Q: The target is a molybdate ABC transporter substrate-binding protein from Marinilabiliaceae, possibly a single domain of it: MKYIIVIILAIFIGSCKKVKKNNTEEAKIEQKEILIYCENVMVPVLQELTNDFELKNKCKIKLHNDCSQNLASLIQYSLEGDIYFPASKDGFKKLQGNTKSFITDSVFVGYNPLVVMSLKGNPSGYSGDIRSLIQKKHAVIIANPETSSLGFETRKLLTHKNLYSDLILNVVALSTDSRGLVKSLKNSEAQLVINWKSDLYTNGNADEVDVFPIPENEEMLAEIYAGILSTSHHKDLAKDFLEYATGEKGISVFRKYGFNRRKSLIF

The starting binder is a nanobody, numbered sequentially along its chain: QVQLQESGGGLVQPGGSLRLSCAASGTTKPLKYLGWYRQAPGKERELVASITIKGYTNYAESVEGRFTISRDNVKNTLYLQMNSLKPEDTAMYYCRDFTSKSWGQGTQVTVSS

A model of the two together, with the target as the first chain:
């Protein structure tokens, strides 16, 4: 059955940026509204996916971005929203609880790689070898493993490489989130940080920082899941979006913004 | 707007010493991350040394042990003490502020008999 054709030009300003008071041709299209709570690093990829999905469907999609800790609290308090899109699986921990689950369904999206970041130009002379971070010649900052998903995944990666115990002795401070890590570079509180690769694509960071890959296998990569919230009044539409986001087009858009589905293999 | 001016270059014999200075203007606060680059004829500009406001340093392998980077946060001035100079150190030396992305105009160092 061939339906199709989403009315595209009439919703041209239906971008999923923070609310703008634009009055569009909404009278031509009946609009359902989806609210996605997402971590900050998801904003570029979700803006592109939601813009495309809105053009092909009768809906509006709003993004509310924050760090995972604030999102979890907001979801539990507001009792609103349709989709939760954290930067790693650890972000679900507070929402899948003993007495109440806020997640009714979830889907695997892909991986969120960690990188070493420096200010643009690599002034510390970081060689690309993560083992050098345990030497006392670099001012290193990581996110706090006890209070952030980024910190948790950073500790997990470093522990797997047998580097965490030595690196934590060299760390000069702990940061709260990915934004705090980039701020630490800009203020020269750190020479090097470990952060999401995807943060390169937020807040103009591509002009301010350089990234250095950390070799990993799939077992060490942070896993991204998206969840449908129990508070959703539009669960079928939310599922449709997640199917779109995890399909062929969605995978390619995630890769564009620094996320992986799996390691590349040479054939 | 940060402006950087190098001085202290010159002609020196192998084994000699020079001290480069870089004065910063156009700001009231100490610059946070400074460095020295050099460019020999026909080569790309390369990082020689860097220093943060807190004193963390980095040196290129070719100069480590011979060069010392330092800074005066009150004068907002960056220094490079170059000892045991070799002909390979002949280059135009540039001051860099990594935060503002500013360059100085450079000072020539020539090491020759």
């Amino acid at each position: 059955m061939k339906y199709i054709i989403v009315i595209i030009l009439a919703i041209f300003i239906g971008s999923c940026k923070k609310v703008k008071k634009n009055n569009t041709e909404e009278a031509k299209i009946e609009q359902k509204e989806i609210l996605i709570y997402c971590e900050n690093v998801m904003v570029p990829v979700l803006q592109e996916l939601t813009n495309d999905f809105e053009l092909k469907n009768k809906c509006k999609i709003k993004l509310h971005n924050d760090c995972s800790q604030n999102l979890a609290s907001l979801i539990q308090y507001s009792l609103e929203g349709d989709i939760y899109f954290p930067a790693s699986k650890d972000g679900f921990k507070k929402l899948q609880g003993n007495t109440k689950s806020f997640i009714t369904d979830s889907v695997f999206v892909g991986y969120n790689p960690l990188v070493v970041m420096s200010l643009k130009g690599n002034p510390s002379g970081y060689s690309g070898d993560i083992r050098s971070l345990i030497q006392k010649k670099h001012a290193v900052i990581i996110a706090n493993p006890e209070t952030s998903s980024l910190g948790f995944e950073t500790r997990k990666l470093l522990t797997h490489k047998n580097l965490y115990s030595d690196l934590i002795l060299n760390v000069v401070a702990l940061s709260t989130d990915s934004r705090g890590l980039v701020k630490s570079l800009k203020n020269s509180e750190a020479q090097l940080v470990i952060n999401w690769k995807s943060d390169l694509y937020t807040n103009g960071n591509a002009d301010e920082v350089d990234v250095f890959p950390i070799p990993e296998n799939e077992e060490m990569l942070a896993e991204i899941y998206a969840g449908i919230l129990s508070t959703s009044h539009h669960k079928d539409l939310a599922k449709d979006f997640l199917e779109y986001a995890t399909g062929e087009k969605g995978i390619s858009v995630f890769r564009k913004y620094g996320f992986n589905r799996r390691k590349s293999l040479i054939f | 707007q940060v402006q950087l001016q190098e001085s202290g270059g010159g002609l020196v014999q192998p084994g000699g010493s020079l001290r480069l200075s870089c004065a910063a203007s156009g700001t009231t606060k100490p610059l946070k991350y400074l460095g020295w680059y050099r460019q020999a004829p026909g080569k790309e500009r390369e990082l020689v040394a860097s220093i943060t406001i807190k004193g963390y340093t980095n040196y290129a392998e070719s100069v480590e042990g011979r060069f010392t980077i330092s800074r005066d946060n009150v004068k907002n001035t960056l220094y490079l003490q170059m000892n045991s100079l070799k002909p390979e150190d002949t280059a135009m030396y540039y001051c860099r502020d990594f935060t503002s992305k500013s360059w100085g105009q450079g000072t020539q160092v020539t090491v020759s008999s």

A: All structures and binding effects here are computational predictions, with no experimental measurements behind them.

Q: The first design combines Tyr33Phe in CDR1 with Phe98Tyr in CDR3. Tyr33 lies against the target's Leu119, Pro123 and Gln191 and hydrogen-bonds to Gln191 and the Ser124 backbone, while Phe98 touches Pro123. What happens?

A: The calculation strongly disfavors the pair and finds no reliable binding pose, so the starting sequence remains the template. Phenylalanine lacks the hydroxyl that tyrosine uses for hydrogen bonding, which may matter at 33, but the added hydroxyl at 98 could also contribute.

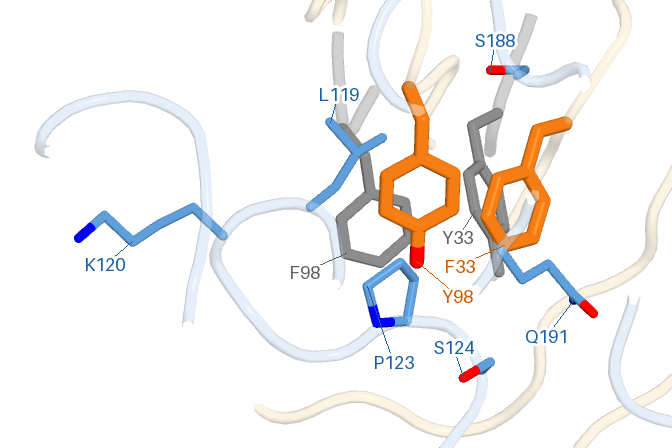
Tyr33Phe and Phe98Tyr near the target's Leu119, Pro123, Ser124 and Gln191, with old side chains gray, new ones orange and target residues blue. These views use one predicted model apiece and draw its polar contacts as dashes; the discussion ignores those that don't recur across predictions.

Q: What about Asn58Ser in CDR2? Asn58 rests on the target's Ser124 and hydrogen-bonds to the Pro123 backbone.

A: This swap is predicted to strengthen binding greatly, and the design becomes the template. Ser58 still touches Ser124 but now hydrogen-bonds to its backbone and to Gln191. The binder's Tyr56 gains contact with Val172, Thr52 trades Gln191 for Ser188, and Tyr33 loses its Ser124 bond and its packing on Gln191. The new bonding partners probably let CDR2 settle better against the target.

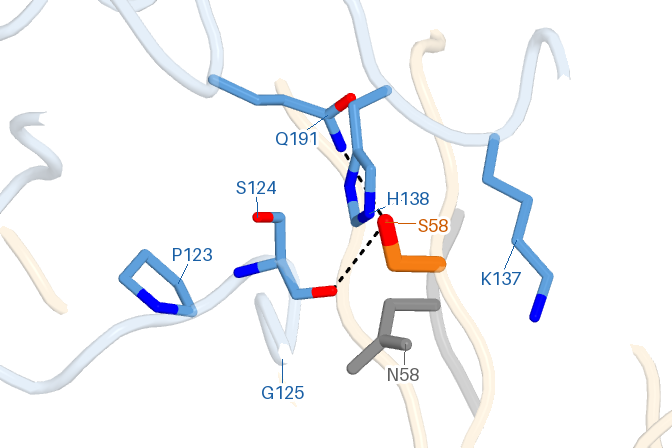
Asn58Ser beside the target's Pro123, Ser124 and Gln191.

Q: Next come Ser50Thr in CDR2 and Phe98Tyr. Both original residues touch the target's Pro123, and Ser50 also hydrogen-bonds to its backbone. How does this design fare?

A: It is disfavored by the calculation, and the template stays. Thr50 and Tyr98 preserve those contacts, but the binder's framework residue Leu47 leaves Pro123, and Tyr33 and Ser58 lose their bonds to Gln191. Extra bulk around the proline may displace neighboring residues, though neither swap can be singled out.

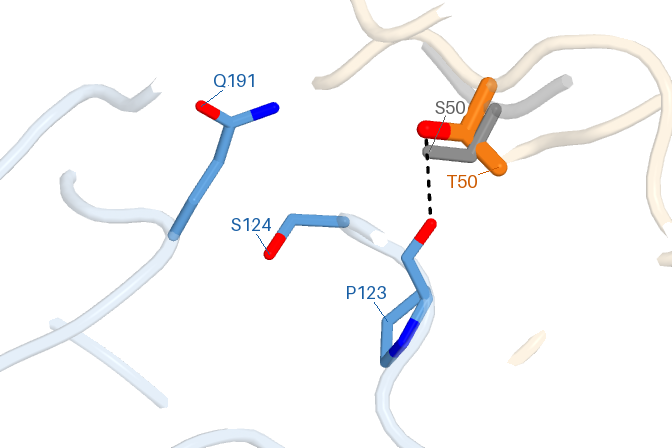
Ser50Thr with the target's Pro123, Ser124 and Gln191.

Q: Suppose CDR2 takes Lys54Arg and Tyr56Gln. Lys54 touches the target's Glu189, and Tyr56 lies across Ala139, Val172 and Gln191.

A: Predicted binding weakens sharply, with no dependable pose, so neither swap is kept. Arginine preserves the positive charge beside Glu189, whereas glutamine removes a ring from a partly nonpolar surface. That makes position 56 the likelier cause.

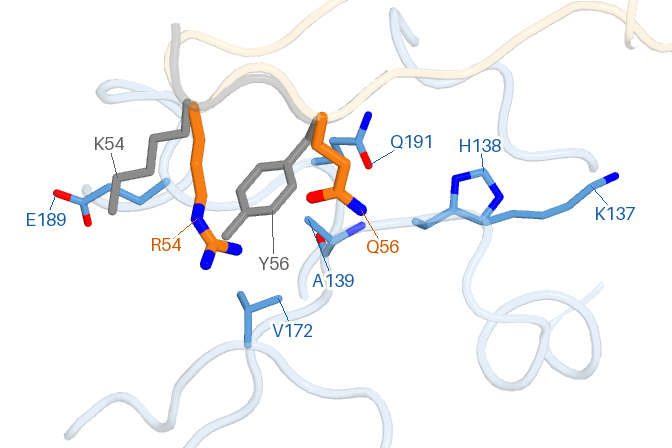
Lys54Arg and Tyr56Gln overlaid on the template's pose, near the target's Ala139, Val172, Glu189 and Gln191.

Q: And Tyr56Gln alone, replacing the ring that covers the target's Ala139, Val172 and Gln191?

A: The calculation again strongly disfavors the design and cannot place it with confidence, leaving the template unchanged. This swap is therefore enough to do the damage. A flexible, polar glutamine probably cannot cover alanine and valine as a flat aromatic ring does.

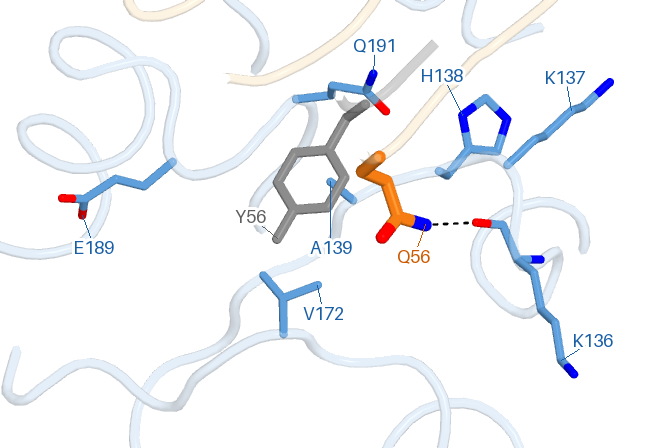
Tyr56Gln with the target's Ala139, Val172 and Gln191.

Q: Now take Tyr33Thr with Ser58His. In the template, Tyr33 touches the target's Pro123 and Ser188, and Ser58 touches Ser124 and bonds to its backbone. Both hydrogen-bond to Gln191.

A: Together they are predicted to strengthen binding, and this design is the new template. Thr33 sits against Leu119 and Pro123 and hydrogen-bonds to Ser188. His58 keeps the Ser124 contacts and extends to Gly125. The binder's Lys32 exchanges a bond to Asn187 for contact with Ser188, while Ile53 meets Ser188 and bonds to it through its backbone. Neither new residue bonds to Gln191, so those bonds appear dispensable. The smaller threonine may let the binder close in on Ser188, but the credit belongs to the pair.

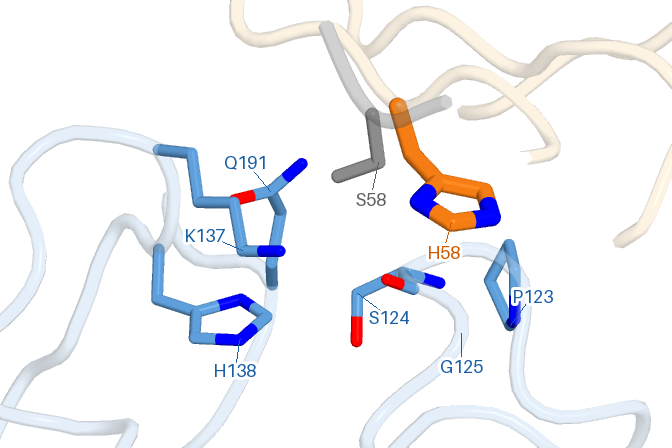
Ser58His near the target's Pro123, Ser124, Gly125 and Gln191.

Q: What does Lys32Ser do in CDR1, where the lysine leans on the target's Asn187 and Ser188?

A: Predicted binding is essentially unchanged, and the template keeps its lysine. Ser32 gives up that packing but hydrogen-bonds to the Lys186 backbone, and the binder's Thr33 adds a backbone bond to Ser188. The gains and losses seem to cancel.

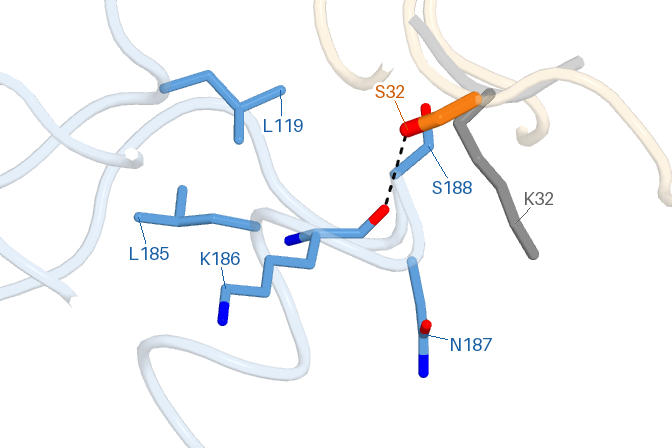
Lys32Ser beside the target's Lys186, Asn187 and Ser188.

Q: How about Tyr56Lys with His58Thr? Tyr56 covers the target's Ala139, Val172 and Gln191, while His58 touches Ser124 and Gly125 and bonds to the Ser124 backbone.

A: The pair is heavily disfavored by the calculation, yields no trustworthy pose and is dropped. Putting a charged chain in place of the ring at 56 is a plausible cause, given the glutamine result. The share due to Thr58 is unknown.

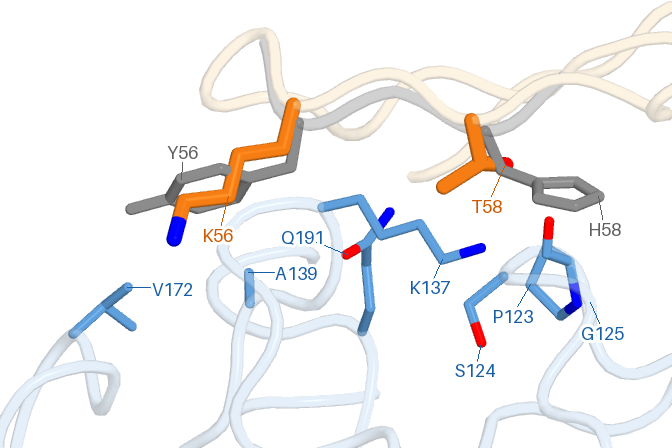
Tyr56Lys and His58Thr overlaid on the template's pose, near the target's Ser124, Gly125, Ala139 and Val172.

Q: In CDR3, Thr99 only grazes the target's Lys186. What follows from Thr99Ile?

A: The calculation has no real preference, so the template stands. Ile99 does settle against Leu119 and Lys186, as suits a larger nonpolar side chain. The contacts do not explain why this brings no gain.

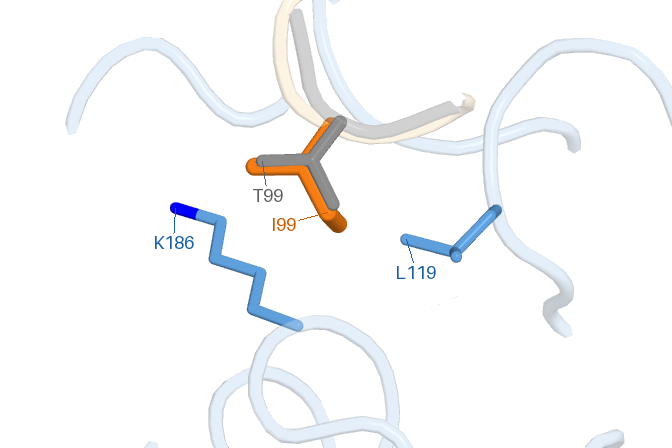
Thr99Ile with the target's Leu119 and Lys186.

Q: What if Tyr56Trp puts a larger ring where tyrosine meets the target's Ala139, Val172 and Gln191?

A: That is predicted to weaken binding, and tyrosine stays. Trp56 holds the same contacts and adds Glu189 and Ala190. However, the binder's Lys32 and Thr52 pull away from Ser188, and Thr33 from Leu119. An aromatic ring seems to preserve the pose, but this one may be bulky enough to push other residues off the target.

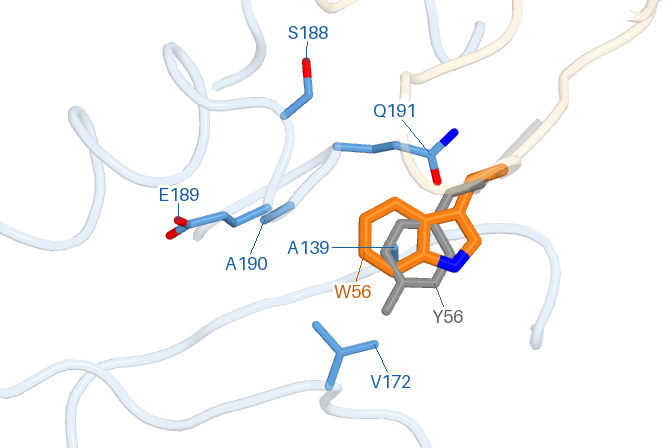
Tyr56Trp among the target's Ala139, Val172, Glu189, Ala190 and Gln191.

Q: Consider Thr52Leu and Ile53Leu in CDR2. Both original residues touch the target's Ser188, and Ile53 also bonds to it through its backbone.

A: Binding is predicted to stay about level, and the swaps are not carried forward. Leu52 keeps Ser188 and reaches Ala190 and Gln191. Leu53 loses its packing on Ser188 but retains the backbone bond, which needs no particular side chain. The two changes may offset each other, or each may matter little.

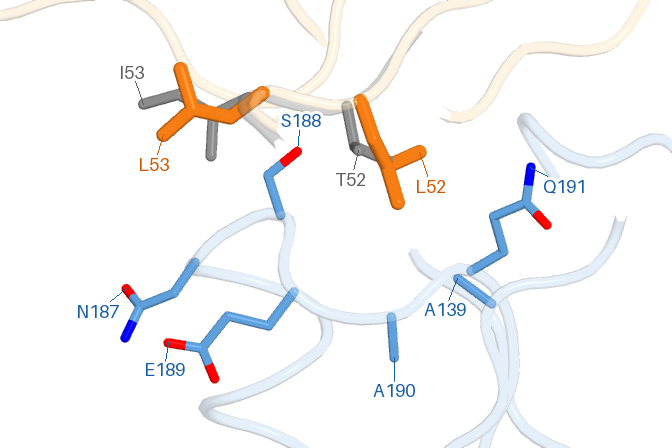
Thr52Leu and Ile53Leu near the target's Ser188, Ala190 and Gln191.

Q: What about Thr57Asp with His58Asp? The Thr57 backbone hydrogen-bonds to the target's Gln191, and His58 lies along Ser124 and Gly125, bonding to the Ser124 backbone.

A: A large loss of binding is predicted, with no convincing pose, so the template holds. Aspartate's side chain normally cannot donate a hydrogen bond to a backbone carbonyl, and adjacent negative charges are costly to shield from water. Either effect could contribute.

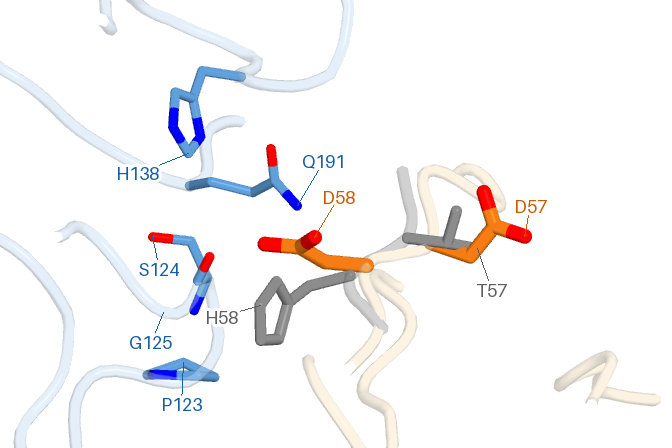
Thr57Asp and His58Asp overlaid on the template's pose, near the target's Ser124, Gly125 and Gln191.

Q: And Thr52Leu by itself, replacing the threonine that touches the target's Ser188?

A: It is neither favored nor disfavored by the calculation, and Thr52 remains. Leucine again adds Ala190 and Gln191, but the binder's Lys54 loses contact with Glu189, and Tyr56 with Gln191. The longer side chain seems to gain ground at its neighbors' expense. This also suggests that Ile53Leu has little effect in the earlier pair.

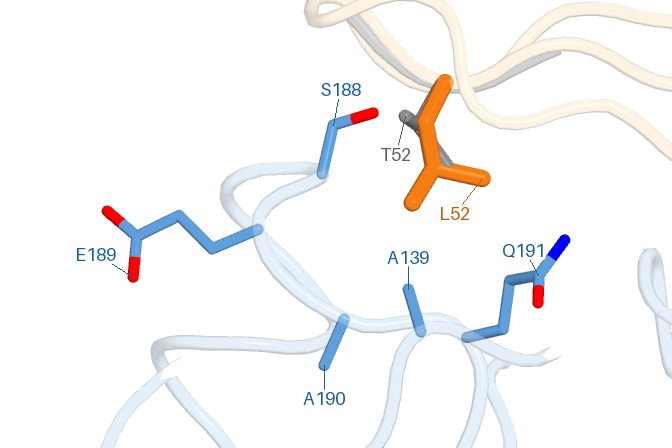
Thr52Leu with the target's Ser188, Glu189, Ala190 and Gln191.

Q: How do Ser50Asp and Thr57Ile fare? Ser50 touches the target's Pro123 and bonds to its backbone, while Thr57 bonds to Gln191 through its own backbone.

A: The calculation disfavors them by a wide margin and gives no credible pose, so both are discarded. Aspartate would place a negative charge by the Pro123 carbonyl, where serine can donate a hydrogen bond. Isoleucine could in principle keep the backbone bond at 57, so position 50 is the stronger suspect, though the swaps are not separated.

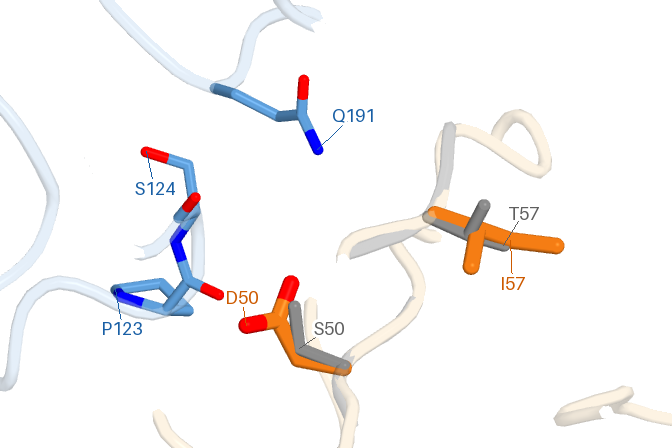
Ser50Asp and Thr57Ile overlaid on the template's pose, near the target's Pro123, Ser124 and Gln191.

Q: Which design comes out best overall?

A: The template carrying Tyr33Thr and Asn58His, the latter reached by way of serine. It has a confidently modelled interface and is predicted to bind far more strongly than the start.

Its sequence is: QVQLQESGGGLVQPGGSLRLSCAASGTTKPLKTLGWYRQAPGKERELVASITIKGYTHYAESVEGRFTISRDNVKNTLYLQMNSLKPEDTAMYYCRDFTSKSWGQGTQVTVSS

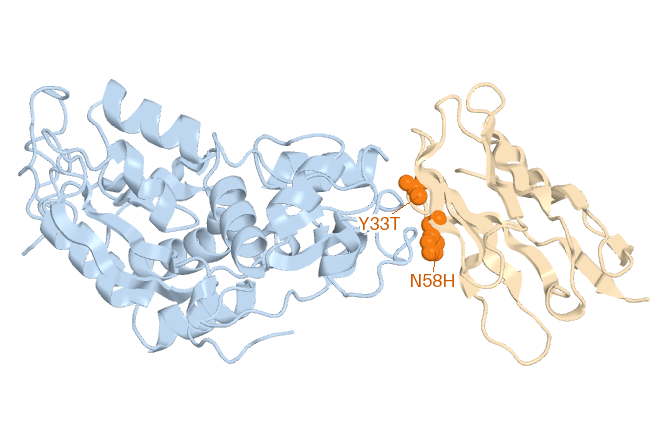
The final complex, with the target pale blue, the binder pale orange and side chains that differ from the start as orange spheres.

Q: What does this target want from a binder?

A: The predictions favor a close fit around the target's Pro123 loop, provided by the binder's Thr33, Leu47, Ser50 and Phe98. Position 50 appears to suit a small hydrogen-bond donor, and position 58 a neutral polar residue that bonds to the Ser124 backbone, such as serine or histidine. The best combination pairs His58 with Thr33, whose small side chain offers both a methyl and a hydroxyl between Leu119, Pro123 and Ser188.

The clearest preference is for tyrosine at 56, covering the target's Ala139 and Val172. Backbone bonds from the binder's Ile53 to Ser188, Thr57 to Gln191, and a bond from Lys101 to the Asp207 backbone complete the modelled grip. Positions 32, 52, 53 and 99 tolerate the swaps tried, without benefit.

The predictions argue against glutamine or tryptophan at 56. On evidence from paired swaps only, they also argue against lysine there, aspartate at 50, 57 or 58, phenylalanine at 33, and extra bulk at 50 and 98. Added contacts seem to help only when the rest of the interface stays well seated.